Editing an antibody Fv against an HNH nuclease domain-containing protein

The target is an HNH nuclease domain-containing protein from Streptomyces: MPMGNAVSGVKKRRRRRPAGWLSRREYAVKRRCEEWGVPYETVSRAKVFNRDGWICQLCGQPIDRVIRFPKPLSKSLDHIVPLSHGPGTPGHVLSNCQAAHLGCNSSKGNRV

The starting Fv, with VH and VL each numbered sequentially: VH: EVQLQQSGPELVQPGASVKISCKTSGYFTIKQYIHWVKQSHGKSLEWIGGINLGNGRTSYKQSFKDKATLTVDKSSSTAYMELNSLTSEDSAVYYCATGGFQYWGQGTLVTVSA VL: DILLTQSPAILSVSPGERVSFSCRASQSIDDGQHWFQQRINGSPRLLIEYTSKLVSGIPSRFSGSGSGTDFTLTINSVESEDIADYYCQQSYNRPYTFGSGTKLEIK

The predicted pose of the binder on its target:
């Protein structure tokens, strides 16, 4: 499968990307969606967290932007219906994404 | 500015049920999470549970699972807590909170008469 | 459940004094510890979240510190409006729990 041409080596002016380019995270999610046979759309993580007020939707507590992976209280993008549920699920779309703590997301696992 | 307005005080008899409302106003997000907290007279705060206003998903402290029922009316941005089979031990002020615990309602006093 | 032990139960100080409130957790809660003020007849008011993050609108005389199991709230110069009960709380694991509180009195 062809990879995005901006994945490596772009000595670049900062933030300018070719049209259609995916971040490494989005590219990985797209591959997961293909693996599970579910829909993929590009989703802005910033839009998800800002929409959710930086409140973990699983526990109702704020997400501190400074706390970093892999701490349980660090930020994570949760799929409300996990991608691993396969065909028939909403997939990676804005309406199926929500803000969560990494620990809360991990504890949820494969459940809805 | 986020505001939480709770229903007024309740005086009820043992064995009855009561339903407390918590109406949110101000900045509306697509998803809000409402926590419920009990405070008996002269005692500390006790988390009862919470509910996601967007999808109705609940979480309860185990000791409250058979005592409290949390629901939402998304169209009115109102969360509810129903307390059943009331005893004198349920007499307390009950709070709702959101934004984690940054914004609090004014509290609802529930008094269960002997 | 994670037990939070606050000590002492009552602090009595003069205006302008520095005061510290202690909270000890029964297990590590990382940075998932918070402090609340509750004045008489008032709702709880969040002062410090995640151990040391001062909430917007809270006076800078309040500060929080600690990690793991031992946490401290400090008021570096007590004012008369600080008369209240103070509670620590953890949000590391559900059920969320609160300490029994420390009452601050002004002599």
């Amino acid at each position: 499968m062809p990879m995005g041409n901006a994945v490596s080596g772009v000595k670049k002016r900062r933030r300018r990307r070719p049209a259609g380019w995916l971040s490494r995270r989005e590219y990985a999610v797209k591959r997961r969606c293909e693996e599970w046979g579910v829909p993929y759309e590009t989703v802005s993580r910033a839009k998800v967290f800002n929409r959710d007020g930086w409140i973990c939707q699983l526990c109702g507590q704020p997400i501190d932007r400074v706390i970093r992976f892999p701490k349980p209280l660090s930020k994570s993008l949760d799929h409300i219906v996990p991608l691993s549920h396969g065909p028939g699920t909403p997939g990676h779309v804005l309406s199926n994404c929500q803000a969560a703590h990494l620990g809360c997301n991990s504890s949820k696992g494969n459940r809805v | 500015e986020v505001q939480l307005q709770q229903s007024g005080p309740e005086l009820v008899q043992p064995g009855a049920s009561v339903k407390i409302s918590c109406k949110t106003s101000g900045y509306f997000t697509i998803k809000q999470y409402i926590h419920w907290v009990k405070q008996s007279h002269g005692k500390s705060l006790e988390w009862i549970g919470g509910i996601n206003l967007g999808n109705g998903r609940t979480s309860y402290k185990q000791s409250f699972k058979d005592k409290a029922t949390l629901t939402v009316d998304k169209s009115s941005s109102t969360a509810y807590m129903e307390l059943n089979s009331l005893t004198s031990e349920d007499s307390a002020v009950y709070y709702c909170a959101t934004g984690g615990f940054q914004y609090w309602g004014q509290g609802t006093l529930v008094t269960v008469s002997a | 459940d994670i037990l939070l032990t606050q000590s002492p139960a009552i602090l009595s100080v003069s205006p302008g004094e520095r005061v510290s409130f202690s909270c000890r957790a029964s297990q590590s809660i990382d940075d998932g510890q918070h402090w609340f003020q509750q004045r008489i007849n008032g709702s709880p008011r969040l002062l410090i979240e995640y151990t040391s993050k001062l909430v917007s609108g809270i006076p800078s005389r309040f500060s929080g510190s600690g990690s793991g199991t031992d946490f401290t709230l400090t008021i570096n110069s007590v004012e008369s409006e600080d008369i209240a009960d103070y509670y620590c709380q953890q949000s590391y694991n559900r059920p969320y729990t609160f300490g029994s509180g420390t009452k601050l009195e002004i002599k």

All structures and binding changes here are computed predictions, not measurements.

Trial 1 combines Y to G at VH position 33, D to S at VL position 30 and Y to R at VL position 92. These edits are predicted to leave the Fv binding far less tightly. In the parent, VH Y33 rests on target C59 and G60, VL Y92 lies against target L73, and VL D30 grazes target P72. The variant cannot be placed reliably. Removing aromatic packing is a plausible cause, though no edit is isolated.

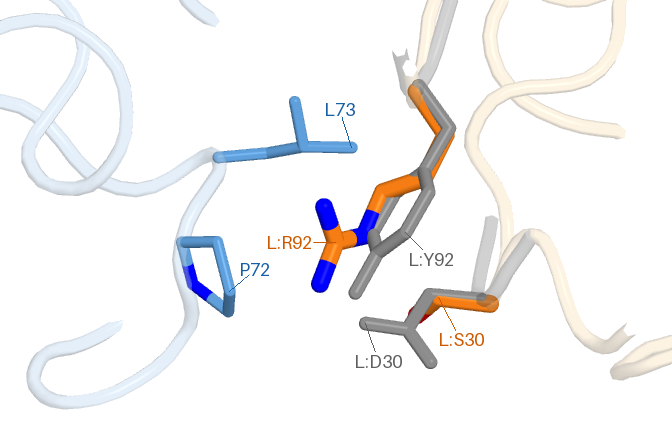
VL Y to R at position 92 and D to S at position 30, overlaid on the parent's pose near target P72 and L73, with old side chains gray, new ones orange and target residues blue. Throughout, dashed lines are the polar contacts of just the one model drawn; a bond that most other predictions lack is treated as absent in the text.

Trial 2 is S to N at VL position 91. With this edit present, modelled binding appears greatly enhanced. Serine only packs against target Q61, while asparagine keeps that contact and adds a hydrogen bond, probably because its longer side chain can pair amide with amide. The gain comes despite VH N52 losing its bond to the side chain of target Q57. This variant becomes the parent.

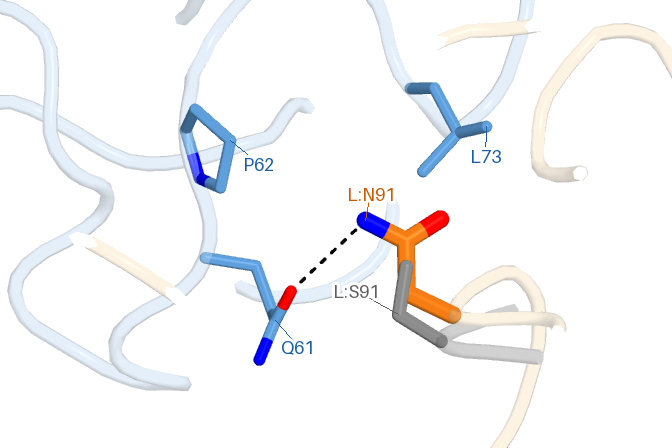
VL S to N at position 91, with target Q61, P62 and L73.

Trial 3 makes G to S at VH position 99, Y to F at VL position 50 and Y to R at VL position 96. Once these are in the sequence, affinity is expected to be much lower. The parent's VL Y50 hydrogen bonds to target H101 and the backbone of target P62, which phenylalanine, lacking the hydroxyl, could not do. VL Y96 leans on target Q61, and VH G99 skims target I55 and P62. With no dependable structure for the variant, any of the edits could be responsible.

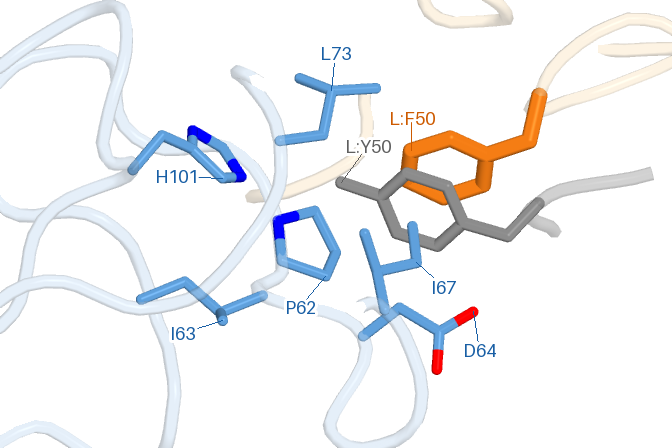
VL Y to F at position 50, with target P62, D64, I67, L73 and H101.

Trial 4 edits VH: Y to T at position 33, R to Y at position 57 and F to S at position 101. In the computational screen, the set is predicted to weaken binding sharply. The model settles on no pose. VH R57 has only faint contact with target L58, K108 and V112, so the likelier cost is taking the Y33 ring off target C59 and G60, or the F101 ring off target Q61.

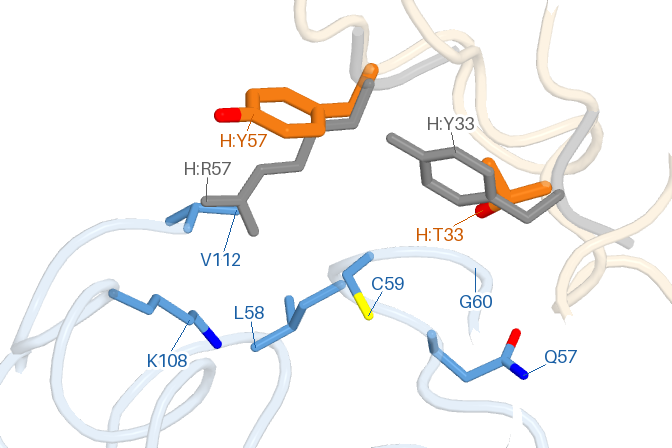
VH R to Y at position 57 and Y to T at position 33, overlaid on the parent's pose near target Q57 to G60, K108 and V112.

Trial 5 is Y to I at VL position 92. By the model's estimate, this leaves the Fv binding much less tightly. The parent's tyrosine covers target P72 and L73, and the variant has no trustworthy placement. Isoleucine is hydrophobic too, so this patch seems to need the reach or flat face of the ring.

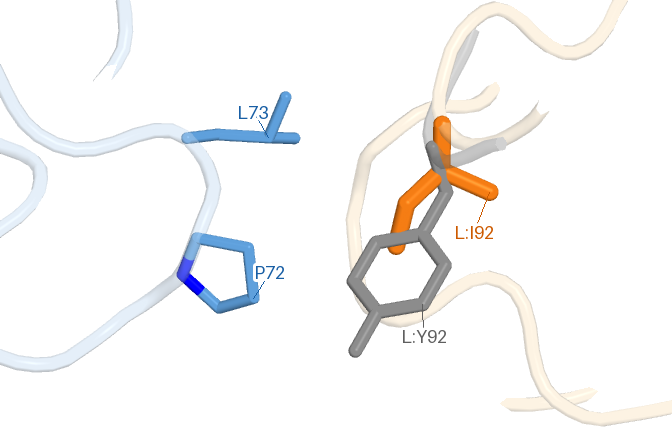
VL Y to I at position 92, with target P72 and L73.

Trial 6 brings together K to M at VH position 31, G to K at VH position 99 and R to Y at VL position 94. In their presence, computed binding appears severely diminished. Methionine would end the like-charge approach of VH K31 to target R51. However, the VL arginine that bonds to the backbone of target L58 is gone, and a lysine at VH 99 may crowd target I55 and P62. The variant's pose is too uncertain to separate these effects.

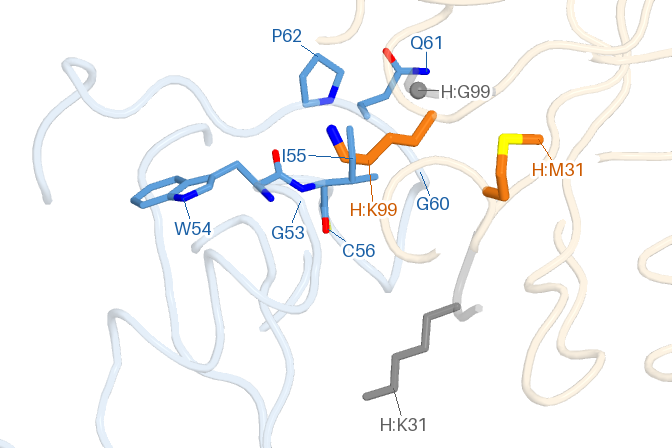
VH K to M at position 31 and G to K at position 99, overlaid on the parent's pose near target G53 to C56 and G60 to P62.

Trial 7 is R to E at VL position 94. Once glutamate is in place, predicted affinity is lower. Arginine donates a hydrogen bond to the backbone of target L58, whereas glutamate cannot and finds no lasting contact. VH H35 and VL N91 also lose their bonds to target Q61, suggesting that the charge reversal unsettles neighbouring contacts.

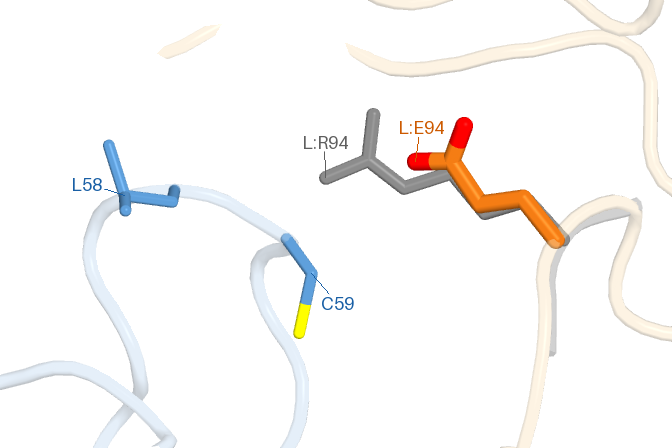
VL R to E at position 94, with target L58 and C59.

Trial 8 is G to V at VH position 100. The screen predicts that this greatly weakens binding. The glycine forms a backbone-to-backbone hydrogen bond with target G60, and the valine variant yields no credible complex. Such a bond draws the main chains close together, probably leaving no room for a branched side chain.

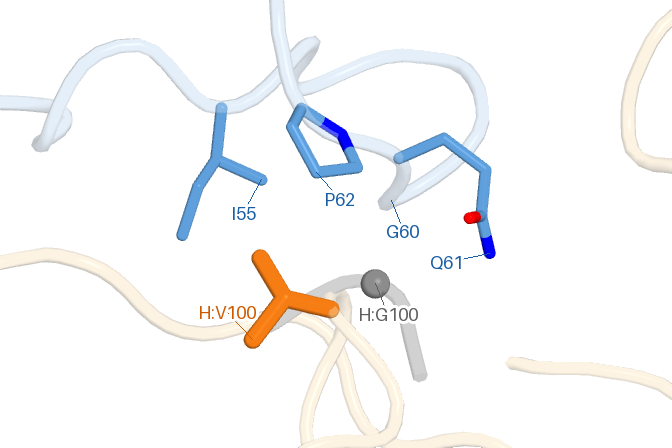
VH G to V at position 100, with target I55, G60, Q61 and P62.

Trial 9 is N to H at VH position 52. This edit is expected to leave the Fv binding more tightly. Asparagine bonds to the backbone of target Q57, while histidine bonds to its side chain and also packs against it. The imidazole ring seems to help by offering a polar partner and a contact surface together. The edit joins VL N91 in the parent.

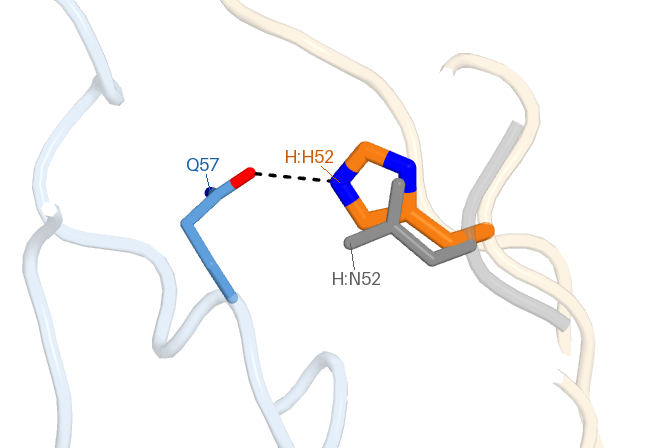
VH N to H at position 52, with target Q57.

Trial 10 is G to N at VH position 99. With asparagine there, predicted binding appears greatly diminished. The glycine only brushes target I55, G60 and P62, and the variant cannot be positioned with confidence, so the contacts explain little. Glycine may matter for its small size or for the backbone shape it allows CDR-H3.

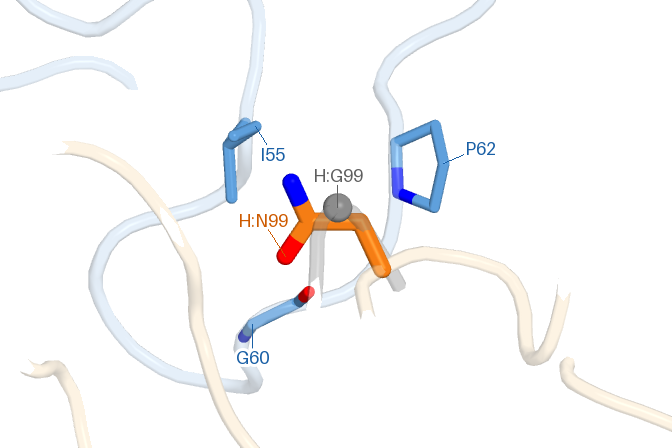
VH G to N at position 99, with target I55, G60 and P62.

Trial 11 is F to P at VH position 101. Once proline is in the sequence, affinity is computed to be lower. Phenylalanine presses against target Q61, which proline hardly reaches. The adjacent VH G100 also loses its backbone bond to target G60, perhaps because proline constrains the loop. VL R94 regains a bond to the backbone of target L58, which is apparently too little to compensate.

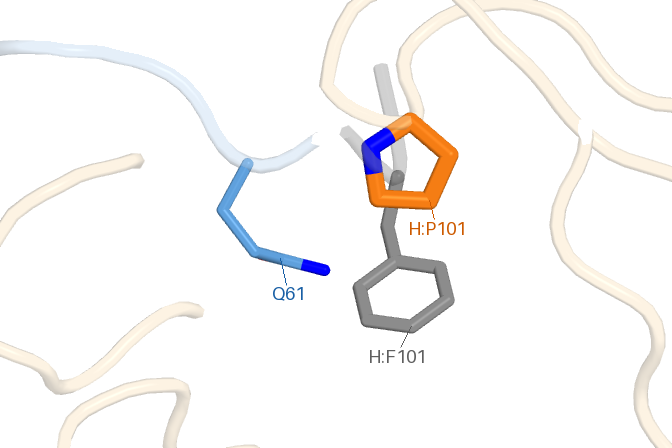
VH F to P at position 101, with target Q61.

Trial 12 is Y to F at VH position 33. In the screen, this is predicted to leave binding about the same. Both rings sit on target C59 and G60, and phenylalanine also meets target L58. The ring therefore seems to do the work, with the hydroxyl dispensable. The parent keeps its tyrosine.

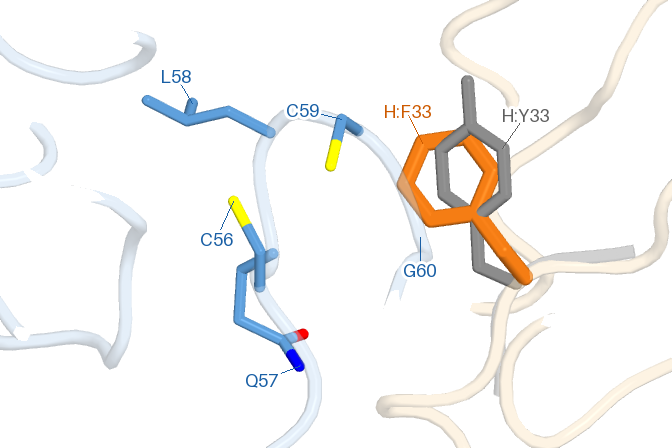
VH Y to F at position 33, with target C56 to G60.

Trial 13 combines I to L at VH position 30, R to K at VL position 94 and Y to F at VL position 96. Together they are predicted to leave the Fv binding more tightly. Neither residue at VH 30 holds a steady contact. At VL 94, a glancing touch on target L58 gives way to lysine packing against target C59. VL F96 keeps the contact with target Q61 and adds target C59.

Elsewhere, VH K31 gains packing on target R51, a salt bridge with target D52 and a hydrogen bond from its own backbone to target Q57. A closer fit around target C59 may reseat the Fv, but no single edit can take the credit. All three pass into the parent.

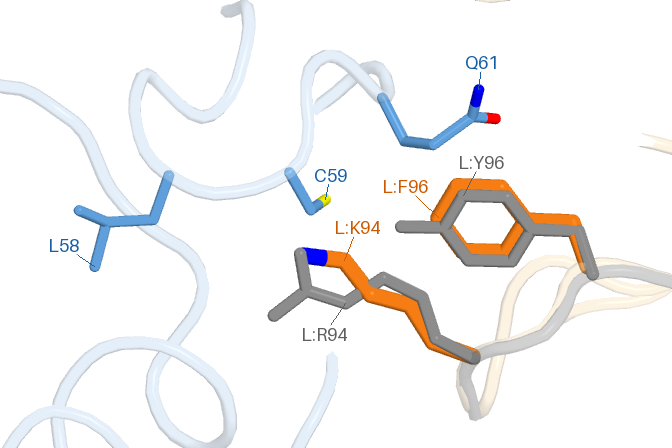
VL Y to F at position 96 and R to K at position 94, with target L58, C59 and Q61.

Trial 14 edits VH: H to N at position 52, G to M at position 99 and G to F at position 100. In their presence, modelled binding appears drastically diminished. No reliable pose emerges. The variant gives up the histidine on target Q57 and adds bulk where the glycines approach target I55 and G60. Crowding would agree with trials 8 and 10, although each edit's share is unknown.

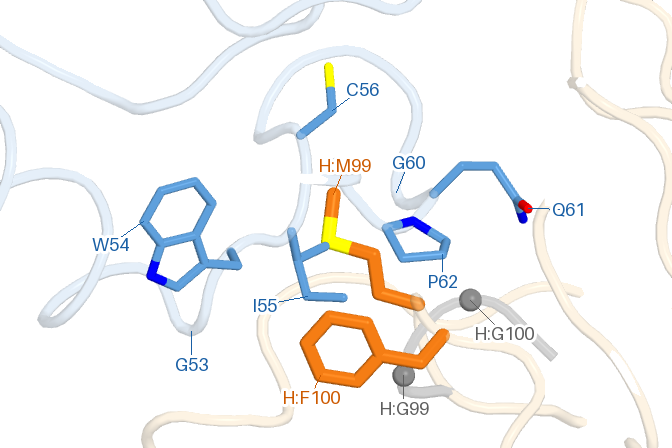
VH G to F at position 100 and G to M at position 99, overlaid on the parent's pose near target G53 to C56 and G60 to P62.

Trial 15 makes Y to I at VH position 33, G to E at VL position 32 and Y to F at VL position 50. Once these are in, expected affinity is far lower. The edits remove the ring on target C59 and G60, put a charge beside hydrophobic target L73, and delete the hydroxyl that bonds to target P62 and H101. Each could hurt, and the variant's placement is too doubtful to say which does.

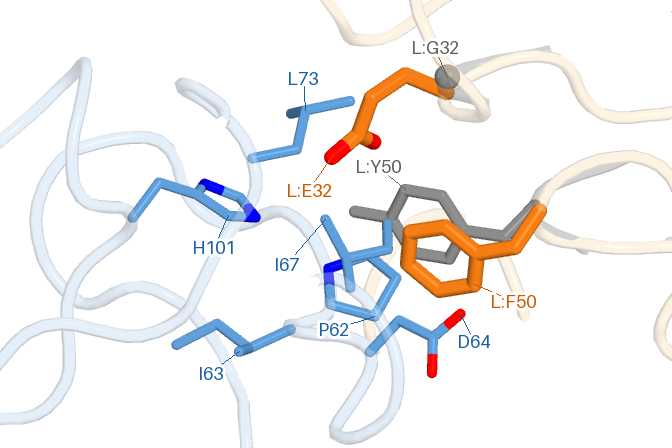
VL Y to F at position 50 and G to E at position 32, overlaid on the parent's pose near target P62, D64, I67, L73 and H101.

Trial 16 is K to G at VH position 31. The screen predicts roughly unchanged binding. Lysine contacts target R51, D52 and Q57, salt bridge included, while glycine merely grazes target Q57. Relief from repulsion by target R51 may offset those losses. The parent keeps its lysine.

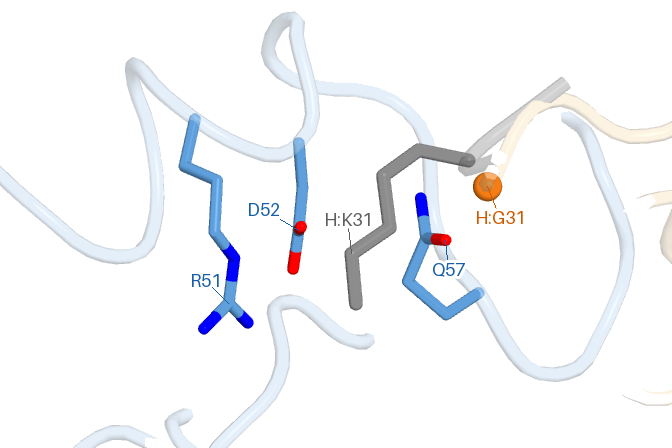
VH K to G at position 31, with target R51, D52 and Q57.

The best design overall comes from trial 13 and carries VH L30 and H52 with VL N91, K94 and F96. Its interface is modelled confidently, and it is predicted to bind far better than the start.

Its sequence: VH: EVQLQQSGPELVQPGASVKISCKTSGYFTLKQYIHWVKQSHGKSLEWIGGIHLGNGRTSYKQSFKDKATLTVDKSSSTAYMELNSLTSEDSAVYYCATGGFQYWGQGTLVTVSA VL: DILLTQSPAILSVSPGERVSFSCRASQSIDDGQHWFQQRINGSPRLLIEYTSKLVSGIPSRFSGSGSGTDFTLTINSVESEDIADYYCQQNYNKPFTFGSGTKLEIK

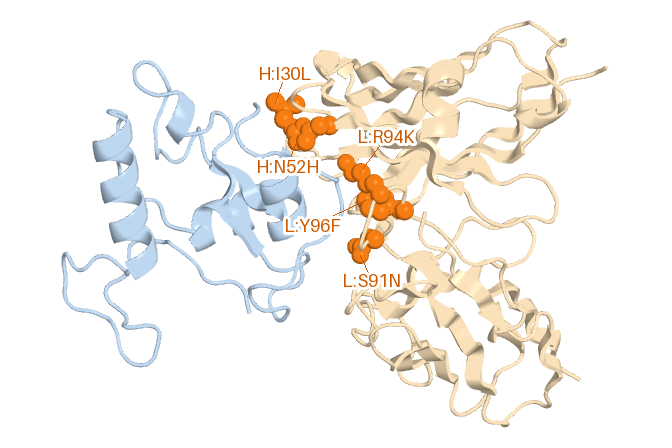
The final complex, with the target pale blue, the Fv pale orange and side chains that differ from the start as orange spheres.

The predictions favor a binder that closely surrounds the target loop from Q57 to P62. The target's glutamines suit polar partners: VH H52 for Q57, and VL N91 with VH H35 for Q61. Aromatic rings at VH 33, VH 101 and VL 96 pack along target C59 to Q61, with tyrosine or phenylalanine serving at VH 33. Glycine is favored at VH 99 and 100, where the binder's backbone meets target G60, and VL 94 suits lysine or arginine.

Beyond that loop, the predictions favor VL Y92 over target P72 and L73. VL Y50 links target P62 and H101, though its hydroxyl is never tested alone. VL D31 and K53 form salt bridges with target K71 and D64 respectively, but these are untested, and the bridge from VH K31 appears dispensable. The changes to avoid are added bulk at VH 99 or 100, proline at VH 101, glutamate at VL 94 and trading the VL 92 ring for a short branched side chain.